A tryptophan on a loop, followed closely by two glycines and a histidine, is the landmark of this site on the Mut7-C RNAse domain-containing protein from Nitrososphaerota. Facing it is a 78-residue minibinder that presents three strands and their loops. All structures and effects described here come from computation, and none has been measured.

Target sequence: MALKAPSFLADAMLGSVARKLRIFGFDTLYIAHAHDDEILKMGIEQGRVILTADKELFKRVVKAGARGVLVSGASDLEDLVHILSKNGITSVDLDGIGSRCSVCNGLLEEKKPEQVKNGLPDKVAKMHREFYQCTVCNKVYWEGGHLRRIRALAKSVDSKLLLLGRTSATT

Starting binder: GKLSEEPRFAFAEVEDERGRPIVFVDFYEKYRDGRLVERNVYVFSPALGRWVPLEEARRRFRELGLDRVLEAVERLVQ

This is the structural model for those sequences.
């Protein structure tokens, strides 16, 4: 049975987490200067899981009957594992990496080098073969740069999700 | 001597009053016998619209009045 992937709304302090969730393929909204009332309203109206490190905001999320996850805000790795495990995610789909833009949440499209030359320095275009471009903000991504670090993080998250499944089964 | 080139990258979250997103900096550094002999630095942010060399990014951020973004870039390239 295919379940709908969760979508998220990150509070102002979780921009880094939000950007990583986007690269992992999750629809994640982040508005750097949103007030708590705006976050609550938007999360409820759009059916998004509200992510926060603020215990007072989290109490309001619970009181309102909305969905939320309280995270530390101190470690992206641990926060990502916690968010994903709380939402029933047992592995990160590395085939979906680059599916959403870390900057703006837009969808990424695979591009040939000639299609993105204008968005790149010549050296980068010559050194790499595999490119993606955001359909909204036009940011170009490629294998071997920023994506390599995100893939390493995804592997770390995936390993920890696997371990949580094992320890939950034994306790 | 032995020549190698290893890309590395850095980014900063530069959130201003208007919710501007992060800036990305990619470094392409060549080494000969373990010593840095060439460094190319490229910068992207939404305000630039494309990846540009560092000196162009400096000029354009000054022209756009994006002082916090420029400060973040300077810290990343130190």
């Amino acid at each position: 049975m295919a379940l709908k992937a969760p979508s998220f709304l990150a509070d102002a302090m979780l921009g880094s987490v939000a950007r990583k969730l986007r690269i992992f393929g999750f629809d994640t909204l982040y508005i750097a200067h949103a007030h708590d009332d705006e976050i609550l309203k938007m999360g409820i109206e759009q059916g998004r899981v509200i992510l926060t490190a603020d215990k007072e905001l989290f109490k309001r999320v619970v009181k309102a009957g909305a969905r939320g996850v309280l995270v530390s805000g101190a470690s992206d790795l641990e926060d990502l594992v916690h968010i994903l495990s709380k939402n029933g995610i047992t592995s990160v789909d590395l085939d979906g990496i680059g599916s959403r833009c870390s900057v703006c949440n837009g969808l990424l499209e695979e591009k040939k080098p000639e299609q993105v030359k204008n968005g790149l320095p010549d050296k980068v275009a010559k050194m790499h073969r595999e490119f993606y471009q955001c359909t909204v903000c036009n940011k170009v991504y490629w294998e071997g740069g920023h994506l390599r670090r995100i893939r390493a993080l995804a592997k770390s998250v995936d390993s920890k999700l696997l371990l949580l499944g094992r320890t939950s089964a034994t306790t | 001597g032995k020549l190698s080139e290893e890309p590395r990258f850095a980014f900063a979250e530069v959130e201003d009053e208007r919710g501007r997103p992060i800036v990305f900096v990619d470094f392409y550094e060549k080494y000969r016998d373990g010593r840095l002999v060439e460094r190319n630095v490229y910068v992207f942010s939404p305000a630039l619209g494309r990846w540009v060399p560092l000196e162009e990014a400096r000029r354009r951020f000054r022209e756009l009045g994006l002082d916090r973004v420029l400060e973040a870039v300077e810290r990343l390239v130190q």

Each step makes one or two swaps in the parent sequence, meaning the best binder so far. Step 1 is D26N, on the binder's second strand, where Asp26 rests against the target's Trp142. The binder bearing D26N is predicted to engage the target less tightly than the parent does. It cannot be placed reliably on the target. Asparagine is nearly the same size as aspartate, so the carboxylate itself probably matters.

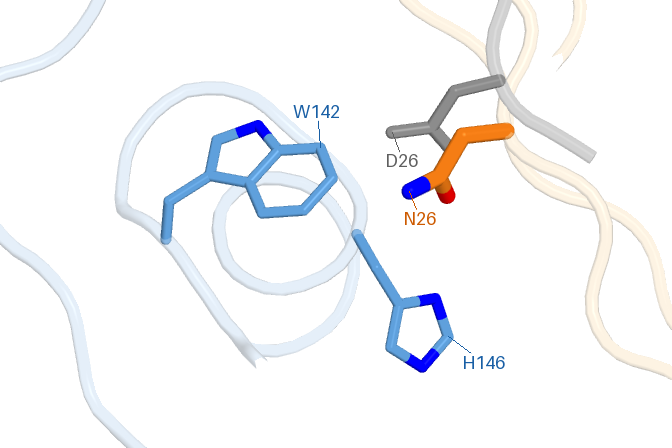
D26N beside the target's Trp142 and His146, with the old side chain in gray, the new one in orange and target residues in blue. In every panel, a dashed line is a polar contact in that particular model; the discussion ignores those that don't recur across predictions.

Step 2 pairs G19H with I22Y. The binder's Gly19, in a loop, hydrogen-bonds through its backbone to target His33, while Ile22, on the second strand, leans on target Arg19. Together the swaps are predicted to reduce affinity. No dependable complex emerges, and although added bulk is a plausible cause, either swap could be responsible.

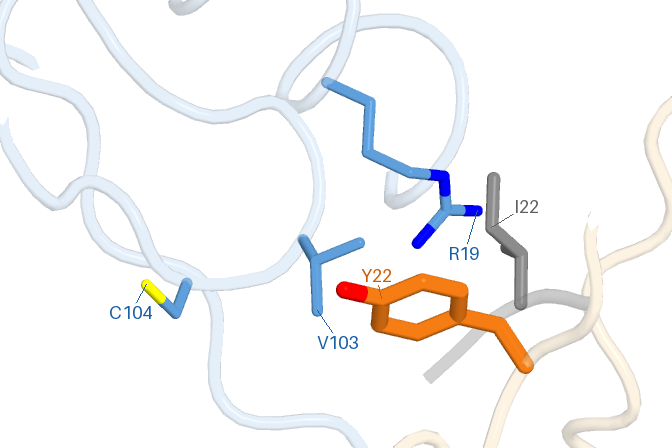
I22Y with the target's Arg19, Val103 and Cys104.

Step 3 is W51K. The binder's Trp51 reaches from a loop to lie against target Leu120, Pro121 and Trp142, and hydrogen-bonds to the backbone of Gly119 and Val140. Of parent and variant, the better predicted binder is the parent. The variant's position is uncertain, presumably because a flexible, charged lysine cannot cover this nonpolar patch as an indole does.

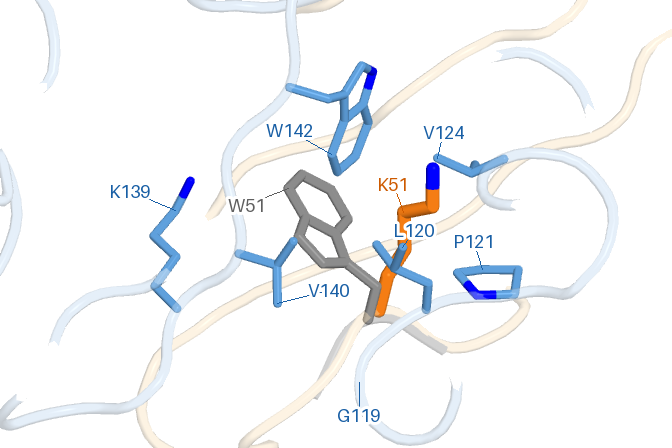
W51K among the target's Gly119, Leu120, Pro121, Val140 and Trp142.

Step 4, W51F, puts a smaller aromatic ring in place of the same tryptophan. The variant's computed affinity decreases, and again no binding mode is well defined. Aromatic character alone seems insufficient, since phenylalanine lacks both the breadth of the indole and its hydrogen-bond donor.

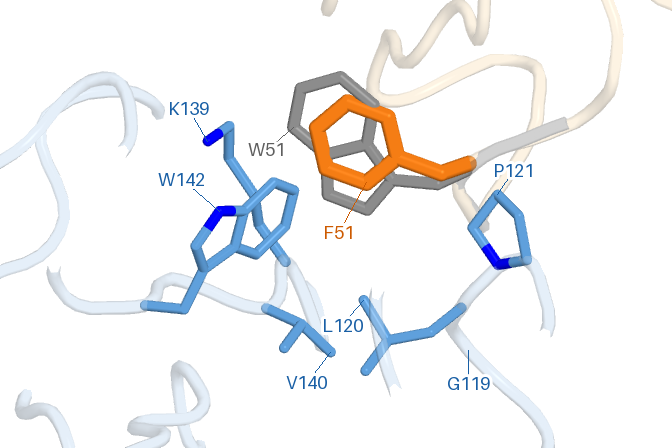
W51F with the target's Leu120, Pro121, Val140 and Trp142.

Step 5 is F24H, on the second strand, where Phe24 contacts the target's Val103, Lys139 and His146. Placed in the parent sequence, it shifts predicted binding unfavorably. The resulting model is too uncertain to read, but histidine is probably too polar for a valine and the aliphatic stem of a lysine.

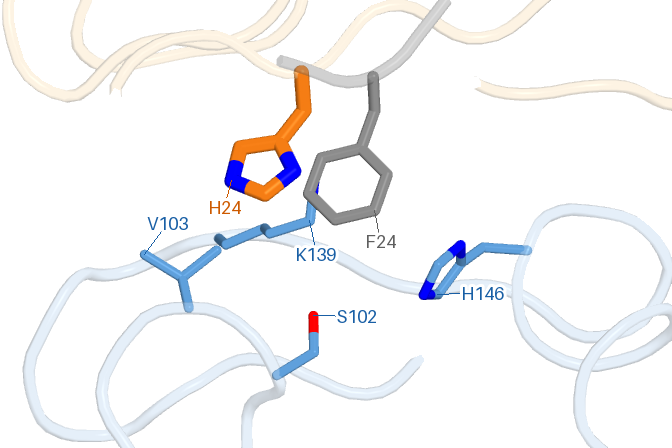
F24H near the target's Val103, Lys139 and His146.

Step 6 is E17P, at a binder loop glutamate that only grazes target His33. With this swap, the binder is expected to bind about equally well. The proline makes no lasting contact, which suggests a peripheral position, and the parent sequence stays as it is.

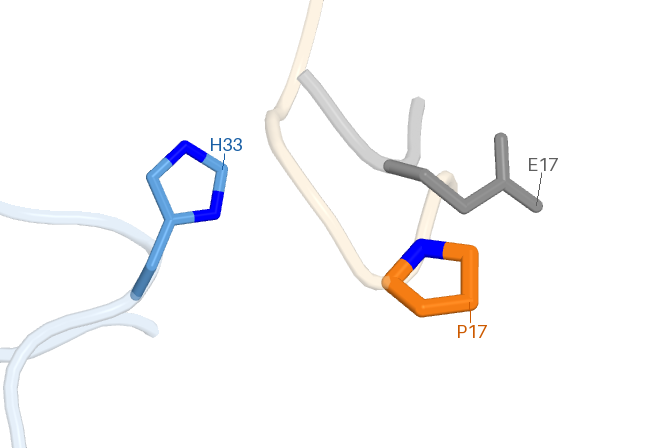
E17P beside the target's His33.

Step 7 combines F11Y and E15V on the first strand. Phe11 just brushes the target's Lys20, and Glu15 has no steady partner. The binder bearing both is predicted to engage the target far more tightly, and it becomes the parent sequence.

The binder settles into a shifted position, with Tyr11 against target Gly145 and His146 and Val15 just reaching target Arg19. Its Phe9 leaves target His146 and picks up Gly144 and Arg148. Its Glu13 and Ile22 stop packing against target Arg19, which gains a hydrogen bond from the backbone of binder Gly19. Glycine leaves the target's helix backbone open to a flat ring, so the tyrosine is an attractive explanation, but the two swaps are not tested apart.

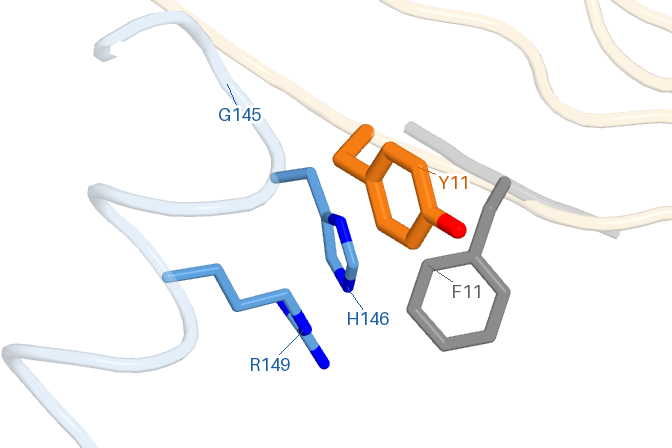
F11Y with the target's Gly145, His146 and Arg149.

Step 8 is E13R, at a first-strand glutamate that forms a salt bridge with target Arg19. Compared with the new parent, it is predicted to reduce affinity sharply. No convincing complex forms, most likely because two positive side chains now face each other.

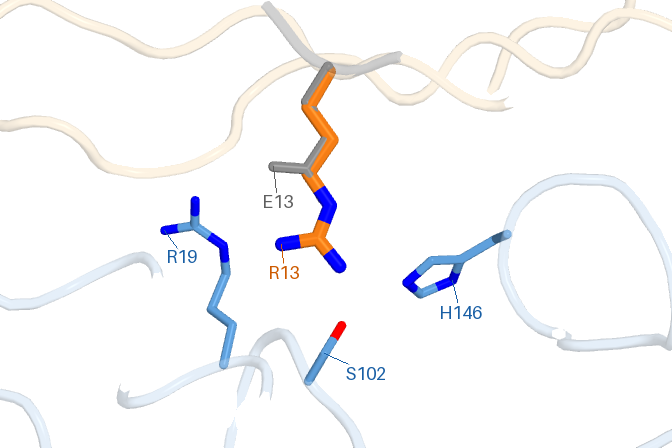
E13R near the target's Arg19, Ser102 and His146.

Step 9 joins Y11F to D26Y. Tyr11 lies on target Gly145 and His146, while Asp26 hydrogen-bonds to the backbone of those two residues and touches Trp142 and Gly144. The better predicted binder is the parent, by a wide margin. The variant has no trustworthy placement. Since the starting design docks with Phe11, suspicion falls on the bulky tyrosine at 26, though both swaps may contribute.

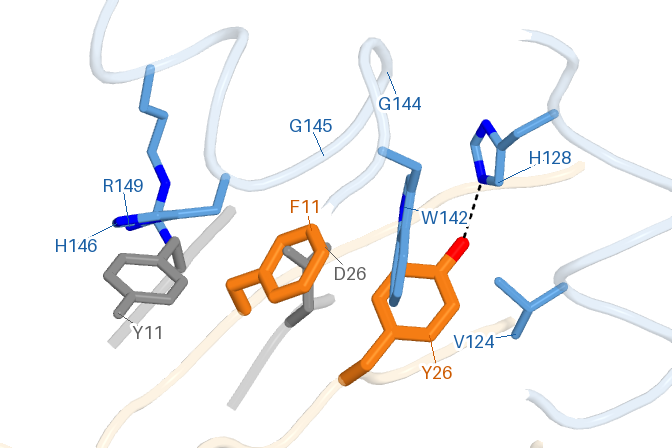
D26Y and Y11F with the target's Trp142, Gly144, Gly145 and His146.

Step 10 makes Y11I and G19Q, replacing the ring on target Gly145 and His146 and the glycine bonded to target Arg19. Modelled affinity falls steeply. Ile11 keeps only His146, and Gln19 skims target His33. The binder moves, and its Phe9 loses target Gly144 and Arg148. New contacts, including a salt bridge from binder Glu5 to target Lys123, apparently cannot compensate. A branched side chain may fit the helix poorly, or the loop may need its glycine.

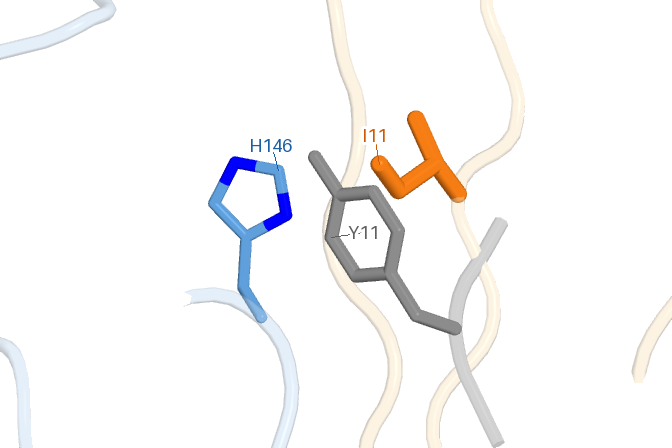
Y11I beside the target's His146.

Step 11 couples Y11H, at the same tyrosine, with R18N. The binder's Arg18, in a loop, lies against target Ala32 and His33 and hydrogen-bonds to target Tyr30 and His33. The pair shifts predicted binding very unfavorably. His11 touches target His146 but misses Gly145, and Asn18 makes only glancing contacts. Binder Phe9 slides from Gly144 and Arg148 to Gly145 and His146, and binder Asp26 comes off Trp142. Both replacements are shorter, so lost reach at either site could explain the result.

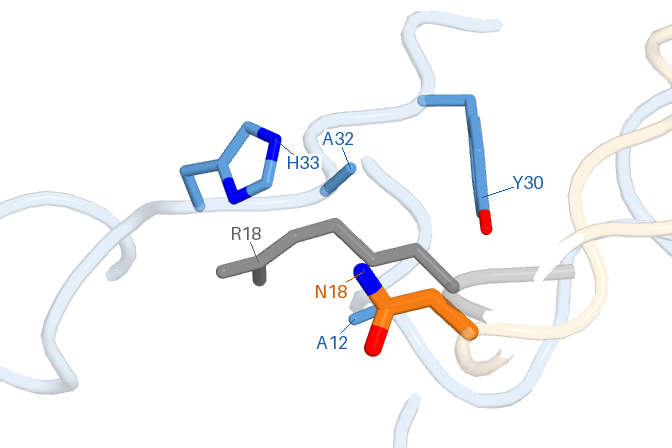
R18N with the target's Ala12, Tyr30, Ala32 and His33.

Step 12 repeats D26N in the current parent, where Asp26 touches target Trp142 and Gly144 and bonds to the backbone of Gly145 and His146. If it is made, the binder is expected to bind far worse. Its placement is again unresolved. Those backbone groups sit at the start of a helix, where free amide hydrogens favor a negative charge, and this would account for the trouble with both asparagine and tyrosine.

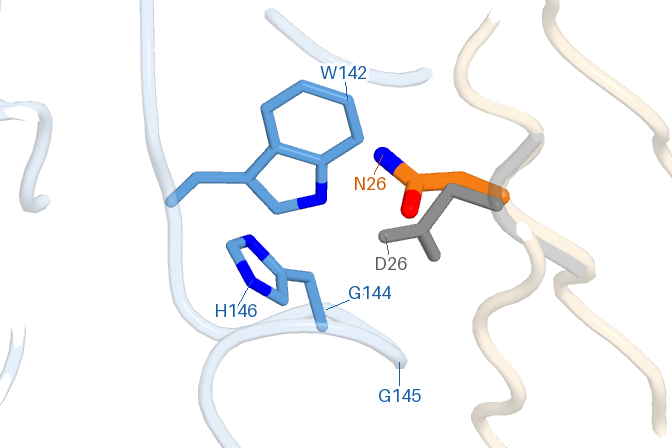
D26N with the target's Trp142, Gly144, Gly145 and His146.

Step 13 is Y42H, on the third strand, where Tyr42 covers target Pro121 and Val124. The binder bearing it is predicted to hold the target much less tightly. No clear docking survives, and a smaller, more polar ring probably suits these nonpolar residues poorly.

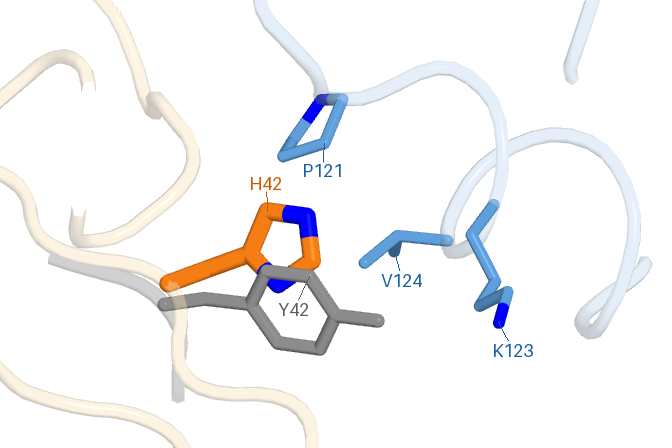
Y42H near the target's Pro121, Lys123 and Val124.

Step 14 is F44Y, on the same strand, where Phe44 lies along target Lys139. It is predicted to enhance affinity and is carried forward. Tyr44 lies along the same lysine, so the contacts do not explain the gain.

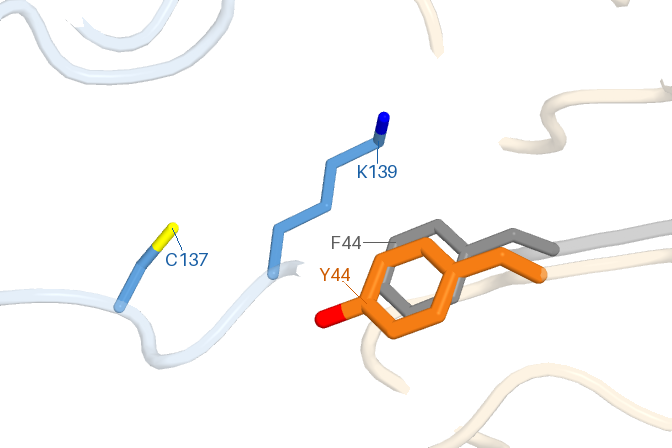
F44Y beside the target's Cys137 and Lys139.

Step 15 is P46F, at a binder loop proline with no regular contact with the target. Of the two, the better predicted binder is the variant, which becomes the parent sequence. Phe46 reaches target Val103 and Cys137, probably extending the nonpolar patch that binder Phe24 already uses. The salt bridge from binder Glu13 to target Arg19 disappears, so it seems dispensable here.

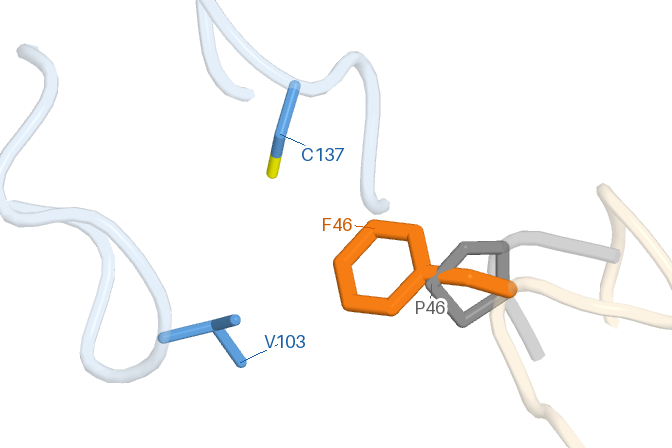
P46F with the target's Val103 and Cys137.

Step 16 combines Y11S and F24Y. Tyr11 sits on target Gly145 and His146, with a backbone hydrogen bond to Arg149, and Phe24 contacts target Val103 and Lys139. The variant's computed affinity drops greatly, and its position on the target is in doubt. Serine removes a packing ring, while tyrosine may push a hydroxyl into nonpolar surroundings, and either could do the damage.

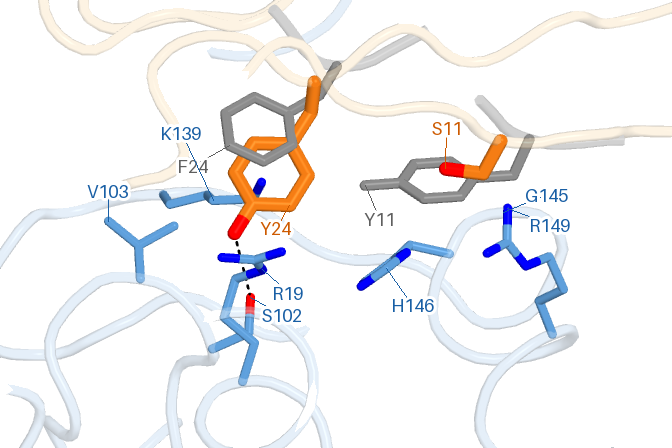
F24Y and Y11S with the target's Val103, Lys139, Gly145, His146 and Arg149.

The best design overall is the one from step 15, carrying F11Y, E15V, F44Y and P46F. Its interface is confidently modelled, and it is predicted to bind far better than the starting design.

Final binder: GKLSEEPRFAYAEVVDERGRPIVFVDFYEKYRDGRLVERNVYVYSFALGRWVPLEEARRRFRELGLDRVLEAVERLVQ

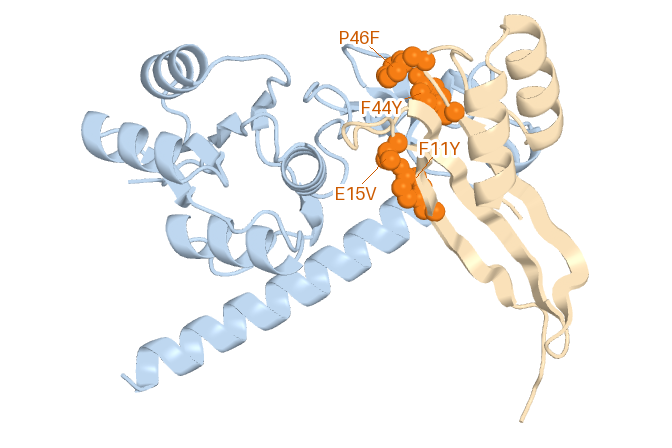
The whole final complex, with the target in pale blue, the binder in pale orange and the side chains that differ from the start as orange spheres.

For this target, the predictions favor a broad aromatic face built around one small acidic residue. That residue is the binder's Asp26, beside target Trp142 and bonded to the backbone of Gly145 and His146. The binder's Tyr11, which arrives together with Val15, covers the same helix start, with Phe9 alongside. Its Trp51 and Tyr42 supply large rings for the surface around target Pro121. For the target's Val103, Cys137 and Lys139, the models favor phenylalanines at binder positions 24 and 46 and tyrosine at 44.

The predictions argue against neutralizing the binder's Asp26, shrinking Trp51, putting histidine at 24 or 42, and setting arginine at 13 opposite target Arg19. Replacing the binder's Tyr11, Arg18, Gly19 or Ile22 also looks unfavorable, though that evidence comes only from paired swaps.